The surface this binder covers is mostly an exposed β-strand, with hydrophobic side chains on one face and polar and charged ones on the other. It belongs to a PepSY domain-containing protein from Nitrososphaerota.

Target sequence: MIKPISDPDMRVKSWEEAKQLALQEAKRRLAVEIRKYWVDSISLEPRSHGGLWNVRLDLQTRKGFRKRLIKVAMKIDPETGEVREFAASAGSARAI

The starting design is an 84-residue minibinder: SLPGFIAFRFDPDNPEKTPALGRTFSIRPDDDRSVAVRILRAYKKGDKYYATVRIRGKTRRIEASYDPKNGFLTLLNDDLLKLL

The two are predicted to dock like this:
Amino acid sequence: MIKPISDPDMRVKSWEEAKQLALQEAKRRLAVEIRKYWVDSISLEPRSHGGLWNVRLDLQTRKGFRKRLIKVAMKIDPETGEVREFAASAGSARAI
Amino acid sequence: SLPGFIAFRFDPDNPEKTPALGRTFSIRPDDDRSVAVRILRAYKKGDKYYATVRIRGKTRRIEASYDPKNGFLTLLNDDLLKLL
């Protein structure tokens, strides 16, 4: 009798949806092609406490012939899908 | 409507390479409090999976759930709150 994804007040109802939204937002904000990704961590505080999705990704990106490792972290509002915080940092290795 | 949780990438054959080690997450026992949870270790022992966390100045062990399809270890916030 668990139907969490049918809650009409939530835009981001699952780990998978939070992951996909985070990937789309990273692609948009960084203006890159994402070649590979790894989910580092995902967490959710409960809605009753004003919780947000916290998503951390490692991205292997491409822009033209350049490949880069980028780490992103973002907080996503589960009700609206709004990205409340976004941070990105360059990785140490350059793609060849 | 998912209960609160912390999930992170985990390879049981290389637990020391877990990216979340040393990272701090936040849990909330109520609207007025936030408590830091730092992941110290994650490992498999027998048929079960565990994490060692630092929470309120104490080092505690908690049983975790492993998803082999996705390679993630999950700590439920309800279980973490029991450590407070």

The binder's first strand pairs with the target through backbone hydrogen bonds to target Asp40, Ile42 and Leu44. Each mutant is built from the best design so far and compared with it, and every swap is in the binder. All structures and binding effects here are computed predictions, not experimental measurements.

## L2V/F25W

Loop residue Leu2 rests on target Lys13 and Leu44, and second-strand Phe25 on target Ser41 and Ser43. What if one shrinks and the other grows?

Predicted binding is reduced. Val2 adds target Met10 and Trp53, but Trp25 only grazes the serines, and binder Arg23 and Ser26 lose their hydrogen bonds to the target. The larger ring may unsettle its strand.

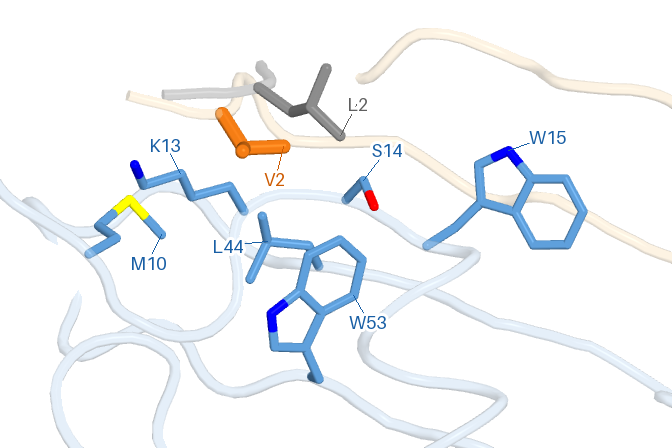
L2V, with the old side chain gray, the new one orange, and target residues including Met10, Lys13, Leu44 and Trp53 blue. Throughout, dashed lines are the polar contacts of just the one model drawn; a bond that most other predictions lack is treated as absent in the text.

## R9S/S26T

First-strand Arg9 lies against target Trp38 and Asp40 and forms a salt bridge with Asp58, while binder Ser26 hydrogen-bonds to target Glu45. Can serine and threonine stand in?

The pair is predicted to impair binding, and no reliable bound structure emerges. Serine presumably lacks the reach and charge that this acidic patch favors.

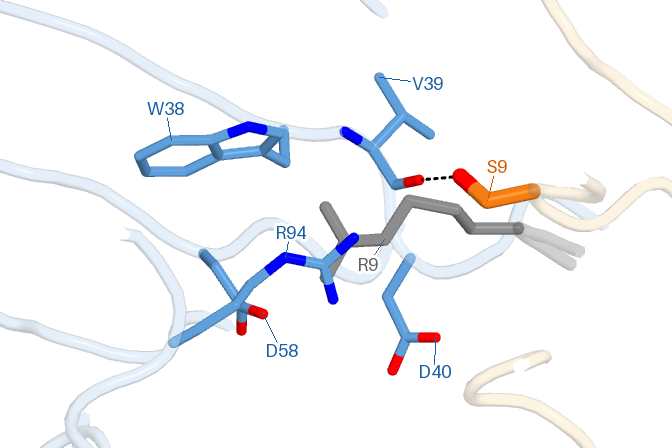
R9S beside target Trp38, Asp40 and Asp58.

## F25Q/F72D

Phe25 covers the two target serines, and Phe72, on the seventh strand, meets target Trp15 and Val39. What happens when both turn polar?

The predicted loss is large, and the binder's placement becomes uncertain. A likely cost is putting aspartate's charge against a hydrophobic patch.

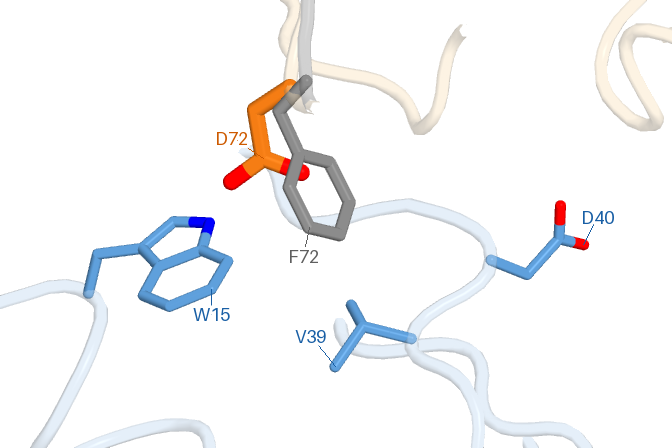
F72D overlaid on the earlier pose, near target Trp15 and Val39.

## R9N/R23D

Like Arg9, second-strand Arg23 makes a salt bridge, in its case to target Asp40, and it also contacts target Ser41 and Arg56. How does the binder fare without either arginine?

Predicted binding is sharply reduced, with no dependable pose. Removing two positive charges and adding a negative one probably suits target Asp40 and Asp58 poorly.

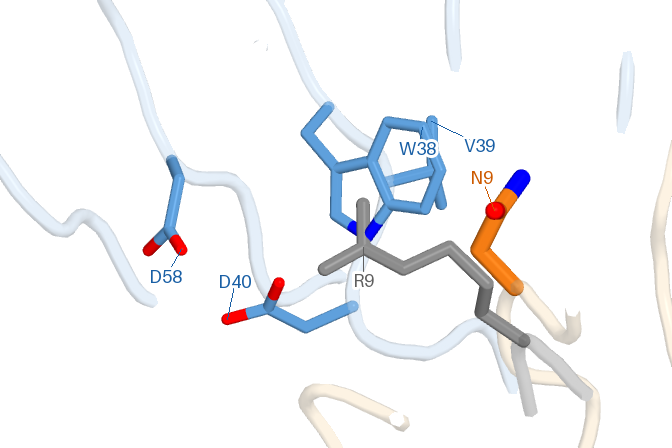
R9N with target Trp38, Asp40 and Asp58.

## G4K/R23K

Loop residue Gly4 skims target Leu44, Glu45 and Pro46, while binder Arg23 pairs with target Asp40. Does lysine suit these sites?

This mutant is predicted to be strongly deleterious, and its contacts cannot be trusted. Lys4 may crowd the loop, or Lys23 may miss arginine's hydrogen bonding despite keeping its charge.

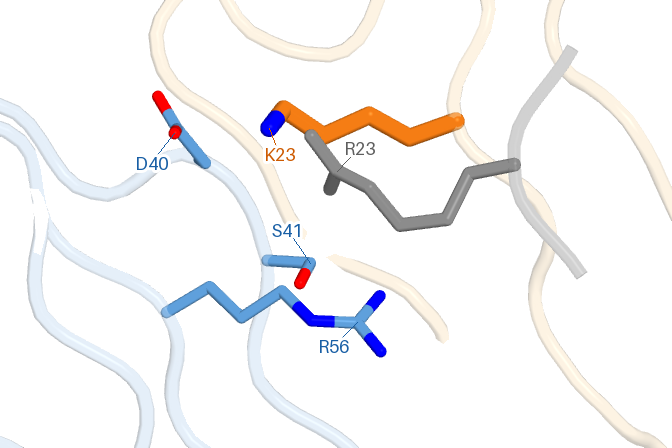
R23K near target Asp40, Ser41 and Arg56.

## D31P/N77Q

Asp31, in a loop, touches target His49, and helix residue Asn77 brushes target Leu44, Glu45 and Pro46. What do proline and glutamine bring?

They bring a predicted gain, and both carry forward. Gln77 settles against target Pro46, while Pro31 only grazes target Ser48. Glutamine's extra reach or a stiffer loop could be responsible.

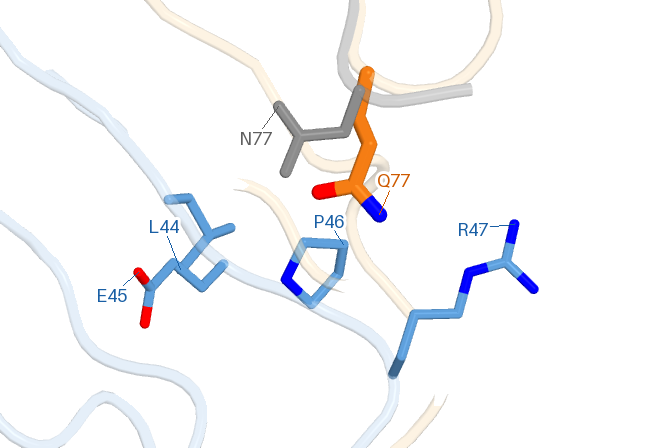
N77Q alongside target Leu44, Glu45 and Pro46.

## F5Y/F25Y

First-strand Phe5 sits among target Ile42, Leu44 and Trp53, and Phe25 now rests on target Ser41. What does a hydroxyl on each ring do?

The change is predicted to impair binding. Tyr25 gains a hydrogen bond to target Ser41, but Tyr5 loses target Ile42, suggesting that a polar tip fits the hydrophobic cluster poorly.

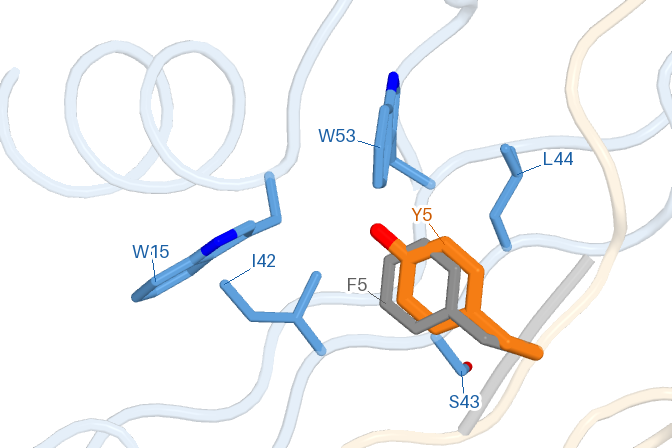
F5Y among target Ile42, Leu44 and Trp53.

## I6K/F25V

First-strand Ile6 covers target Ser43, next to where Phe25 covers target Ser41. Can lysine and valine take their places?

A large predicted loss follows, leaving no convincing bound arrangement. Although serines are polar, these two may prefer broad nonpolar cover.

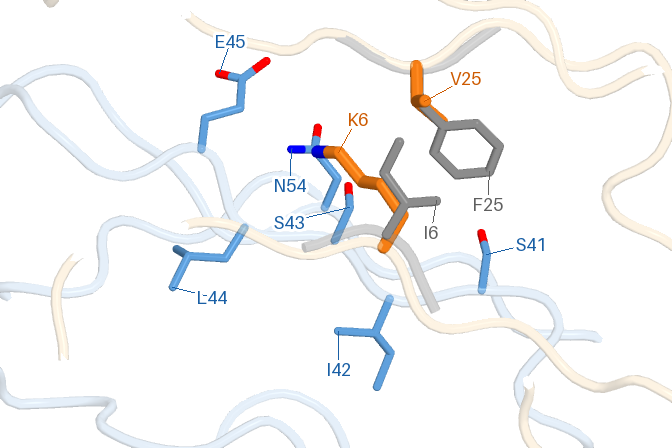
I6K/F25V overlaid on the earlier pose, near target Ser41 and Ser43.

## L2D/G4V

Leu2 currently touches target Met10, Lys13, Leu44 and Trp53, while Gly4 skims target Leu44 and Pro46. How does this loop take an acid and a branched side chain?

Predicted binding is greatly reduced, and the pose is uncertain. Aspartate probably suits the hydrophobic site poorly, and valine may restrict a backbone that needs glycine's freedom.

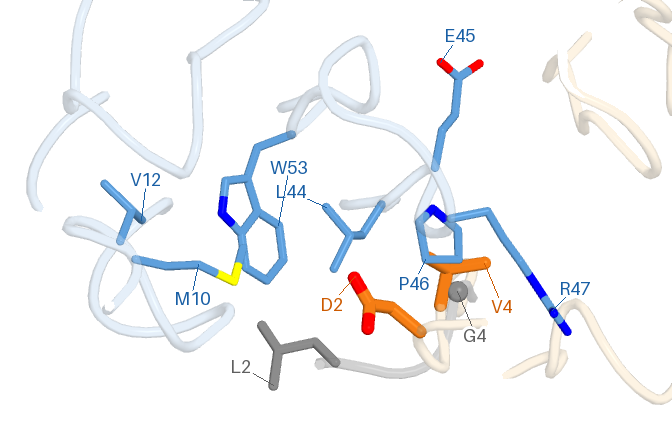
L2D/G4V overlaid on the earlier pose, with target Met10, Leu44, Pro46 and Trp53.

## A7M

Ala7, in the first strand, engages target Ile42 only through backbone hydrogen bonding. What does a longer side chain do here?

It is predicted to improve binding greatly, and the swap is kept. Met7 retains the backbone pairing and lies against target Trp15 and Ile42, apparently filling hydrophobic space that alanine leaves empty. Binder Arg28 also gains a hydrogen bond to target His49.

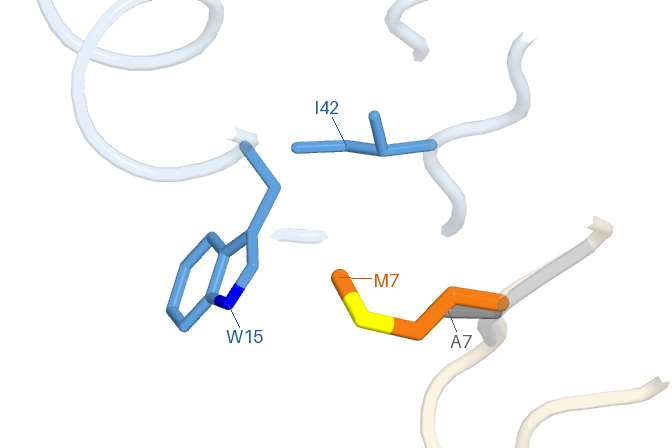
A7M with target Trp15 and Ile42.

## D30H/N70I

In two binder loops, Asp30 grazes target His49 and Asn70 leans on target Trp15. How do histidine and isoleucine compare?

Together they are predicted to be deleterious. Both keep the old contacts, which leaves the result unexplained locally. Binder Arg23 loses its salt bridge to target Asp40, though that need not be the cause.

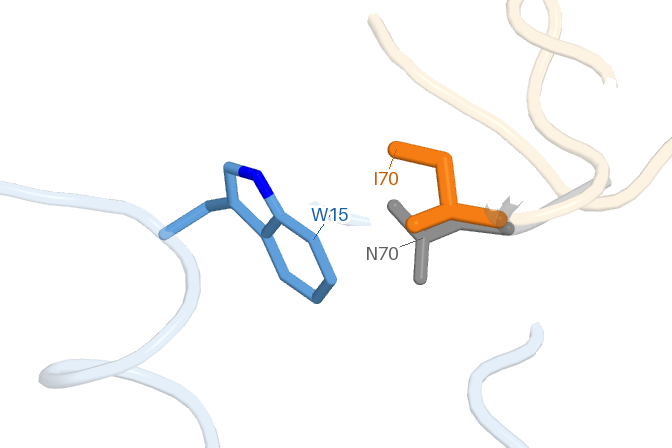
N70I next to target Trp15.

## T18S/L81I

Neither loop residue Thr18 nor helix residue Leu81 touches the target consistently. Do conservative swaps there matter?

Predicted binding is improved, so both join the best design so far. Neither new residue makes a lasting target contact, and binder Arg23 again loses its salt bridge, so the contacts do not explain the gain.

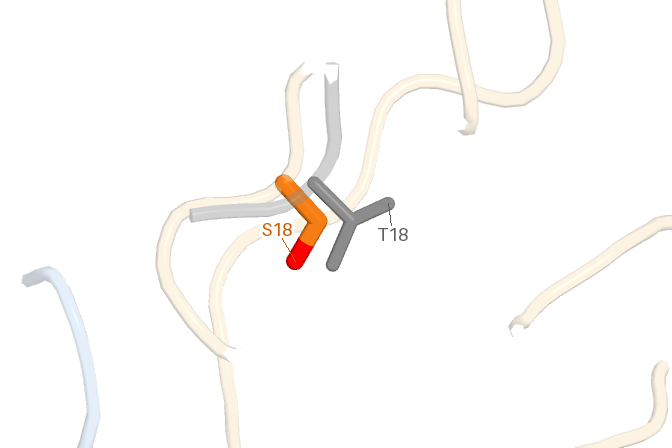
T18S, with no target residue close enough to draw.

## F5D/F72R

Phe5 rests on target Leu44 and Trp53, and Phe72 on target Trp15 and Val39. Can charged residues replace these rings?

The swaps are predicted to impair binding severely, and the binder has no reliable placement. Both sites probably need nonpolar cover, since burying an unpaired charge is costly.

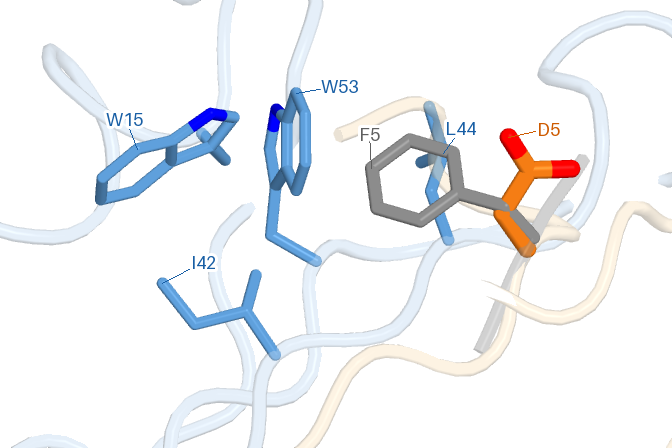
F5D overlaid on the earlier pose, near target Leu44 and Trp53.

## F5I/F8A

Along the first strand, Phe5 meets target Leu44 and Trp53, and Phe8 meets target Ser41. What about smaller residues that stay nonpolar?

The result is a large predicted loss. Ile5 keeps its backbone bond but packs only against target Trp53, and Ala8 hardly reaches the target. Binder Leu2 and Met7 also lose packing against target Trp53 and Ile42, respectively, so one or both rings may support their neighbors.

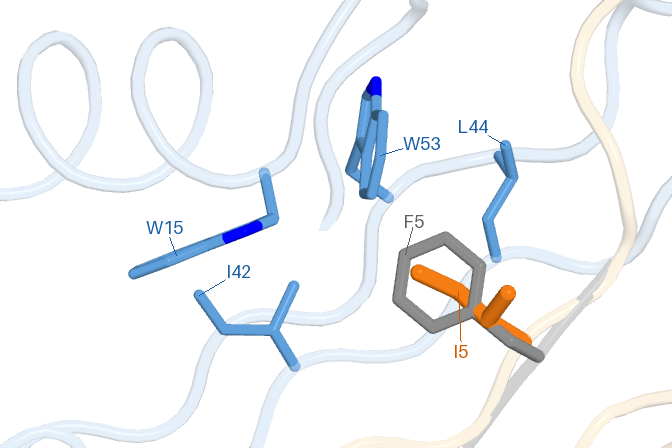
F5I with target Ile42, Leu44 and Trp53.

## M7A

Met7 lies against target Trp15 and Ile42. What happens if alanine returns in the current design?

Predicted binding is sharply reduced. The backbone bond survives, but both side-chain contacts vanish, supporting the idea that methionine's benefit comes from packing.

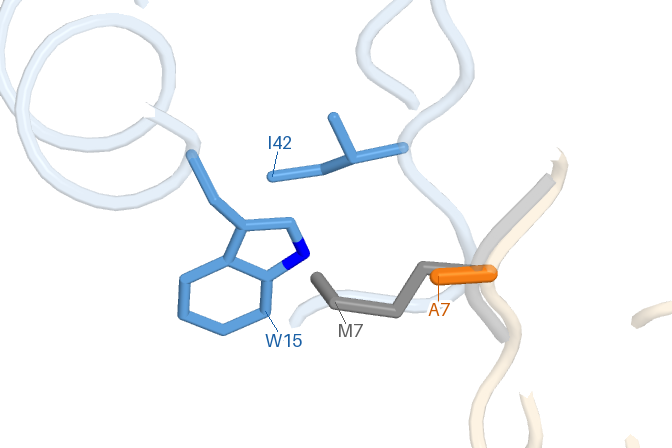
M7A beside target Trp15 and Ile42.

## M7L/N70V

Met7 and Asn70 both touch target Trp15, and Met7 also reaches target Ile42. Do branched hydrophobic residues suit this patch?

The combination gives a predicted loss. Leu7 and Val70 keep the same partners, so the contacts offer no explanation. Flexible methionine may fit better, or binder position 70 may prefer asparagine.

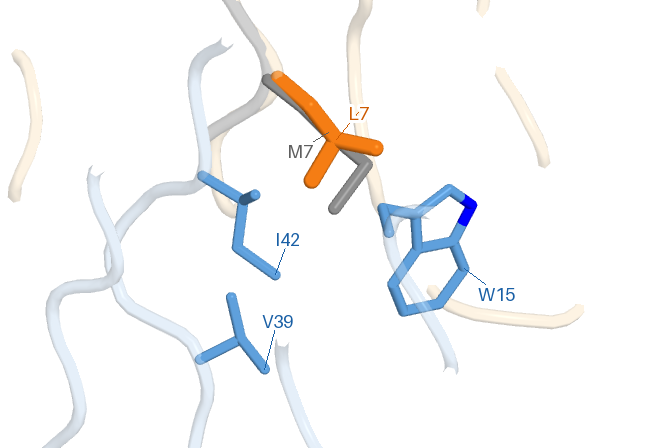
M7L near target Trp15, Val39 and Ile42.

## L2K/R9K

Leu2 touches target Lys13, Leu44 and Trp53, while Arg9 lies on target Trp38 and now forms salt bridges with both Asp40 and Asp58. Can lysine do these jobs?

The pair is predicted to be deleterious. Lys2 leaves its site and merely brushes target Pro46 and Arg47, and Lys9 keeps only its backbone bond. Positive charge alone seems unable to reproduce the contacts of arginine's flat, branched tip.

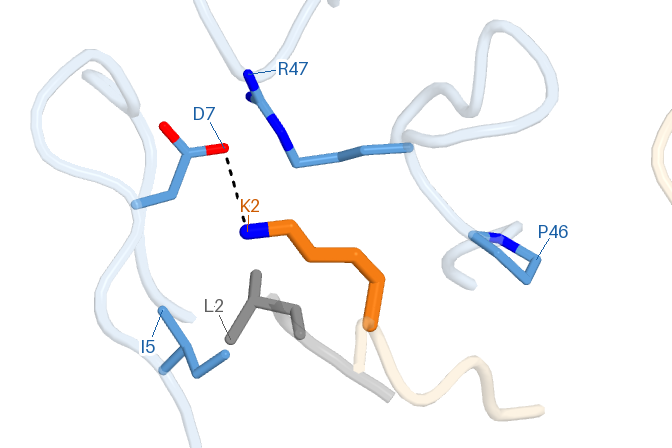
L2K, with the old binder overlaid on the new pose, near target Pro46 and Arg47.

## What this target wants

The best design overall carries A7M/T18S/D31P/N77Q/L81I, a large predicted gain over the start.

Final sequence: SLPGFIMFRFDPDNPEKSPALGRTFSIRPDPDRSVAVRILRAYKKGDKYYATVRIRGKTRRIEASYDPKNGFLTLLQDDLIKLL

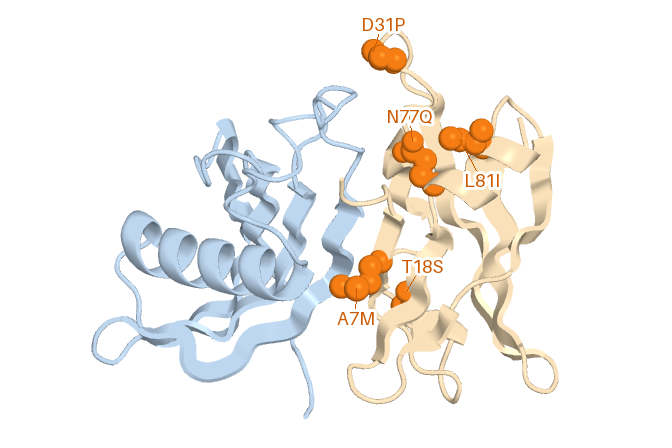
The final complex, with the target pale blue, the binder pale orange, and side chains that differ from the start as orange spheres.

The predictions favor a binder strand that pairs with target Asp40, Ile42 and Leu44 while covering the adjoining hydrophobic surface. The clearest preference is for methionine over alanine at binder position 7, against target Trp15 and Ile42. It is the only position changed alone, so the other preferences are inferred from paired swaps.

On the hydrophobic side, the predictions favor binder Leu2 and Phe5 against target Leu44 and Trp53, and binder Phe72 against target Trp15 and Val39. On the polar side, they favor nonpolar binder Ile6, Phe8 and Phe25 over the target serines, with binder Arg9 reaching target Asp40 and Asp58. Binder Gly4 and Arg23 also look worth keeping, although the latter's salt bridge appears dispensable. The changes to avoid, by these predictions, are putting charges on the hydrophobic patches, resizing the interface phenylalanines, and replacing Arg9, even with lysine.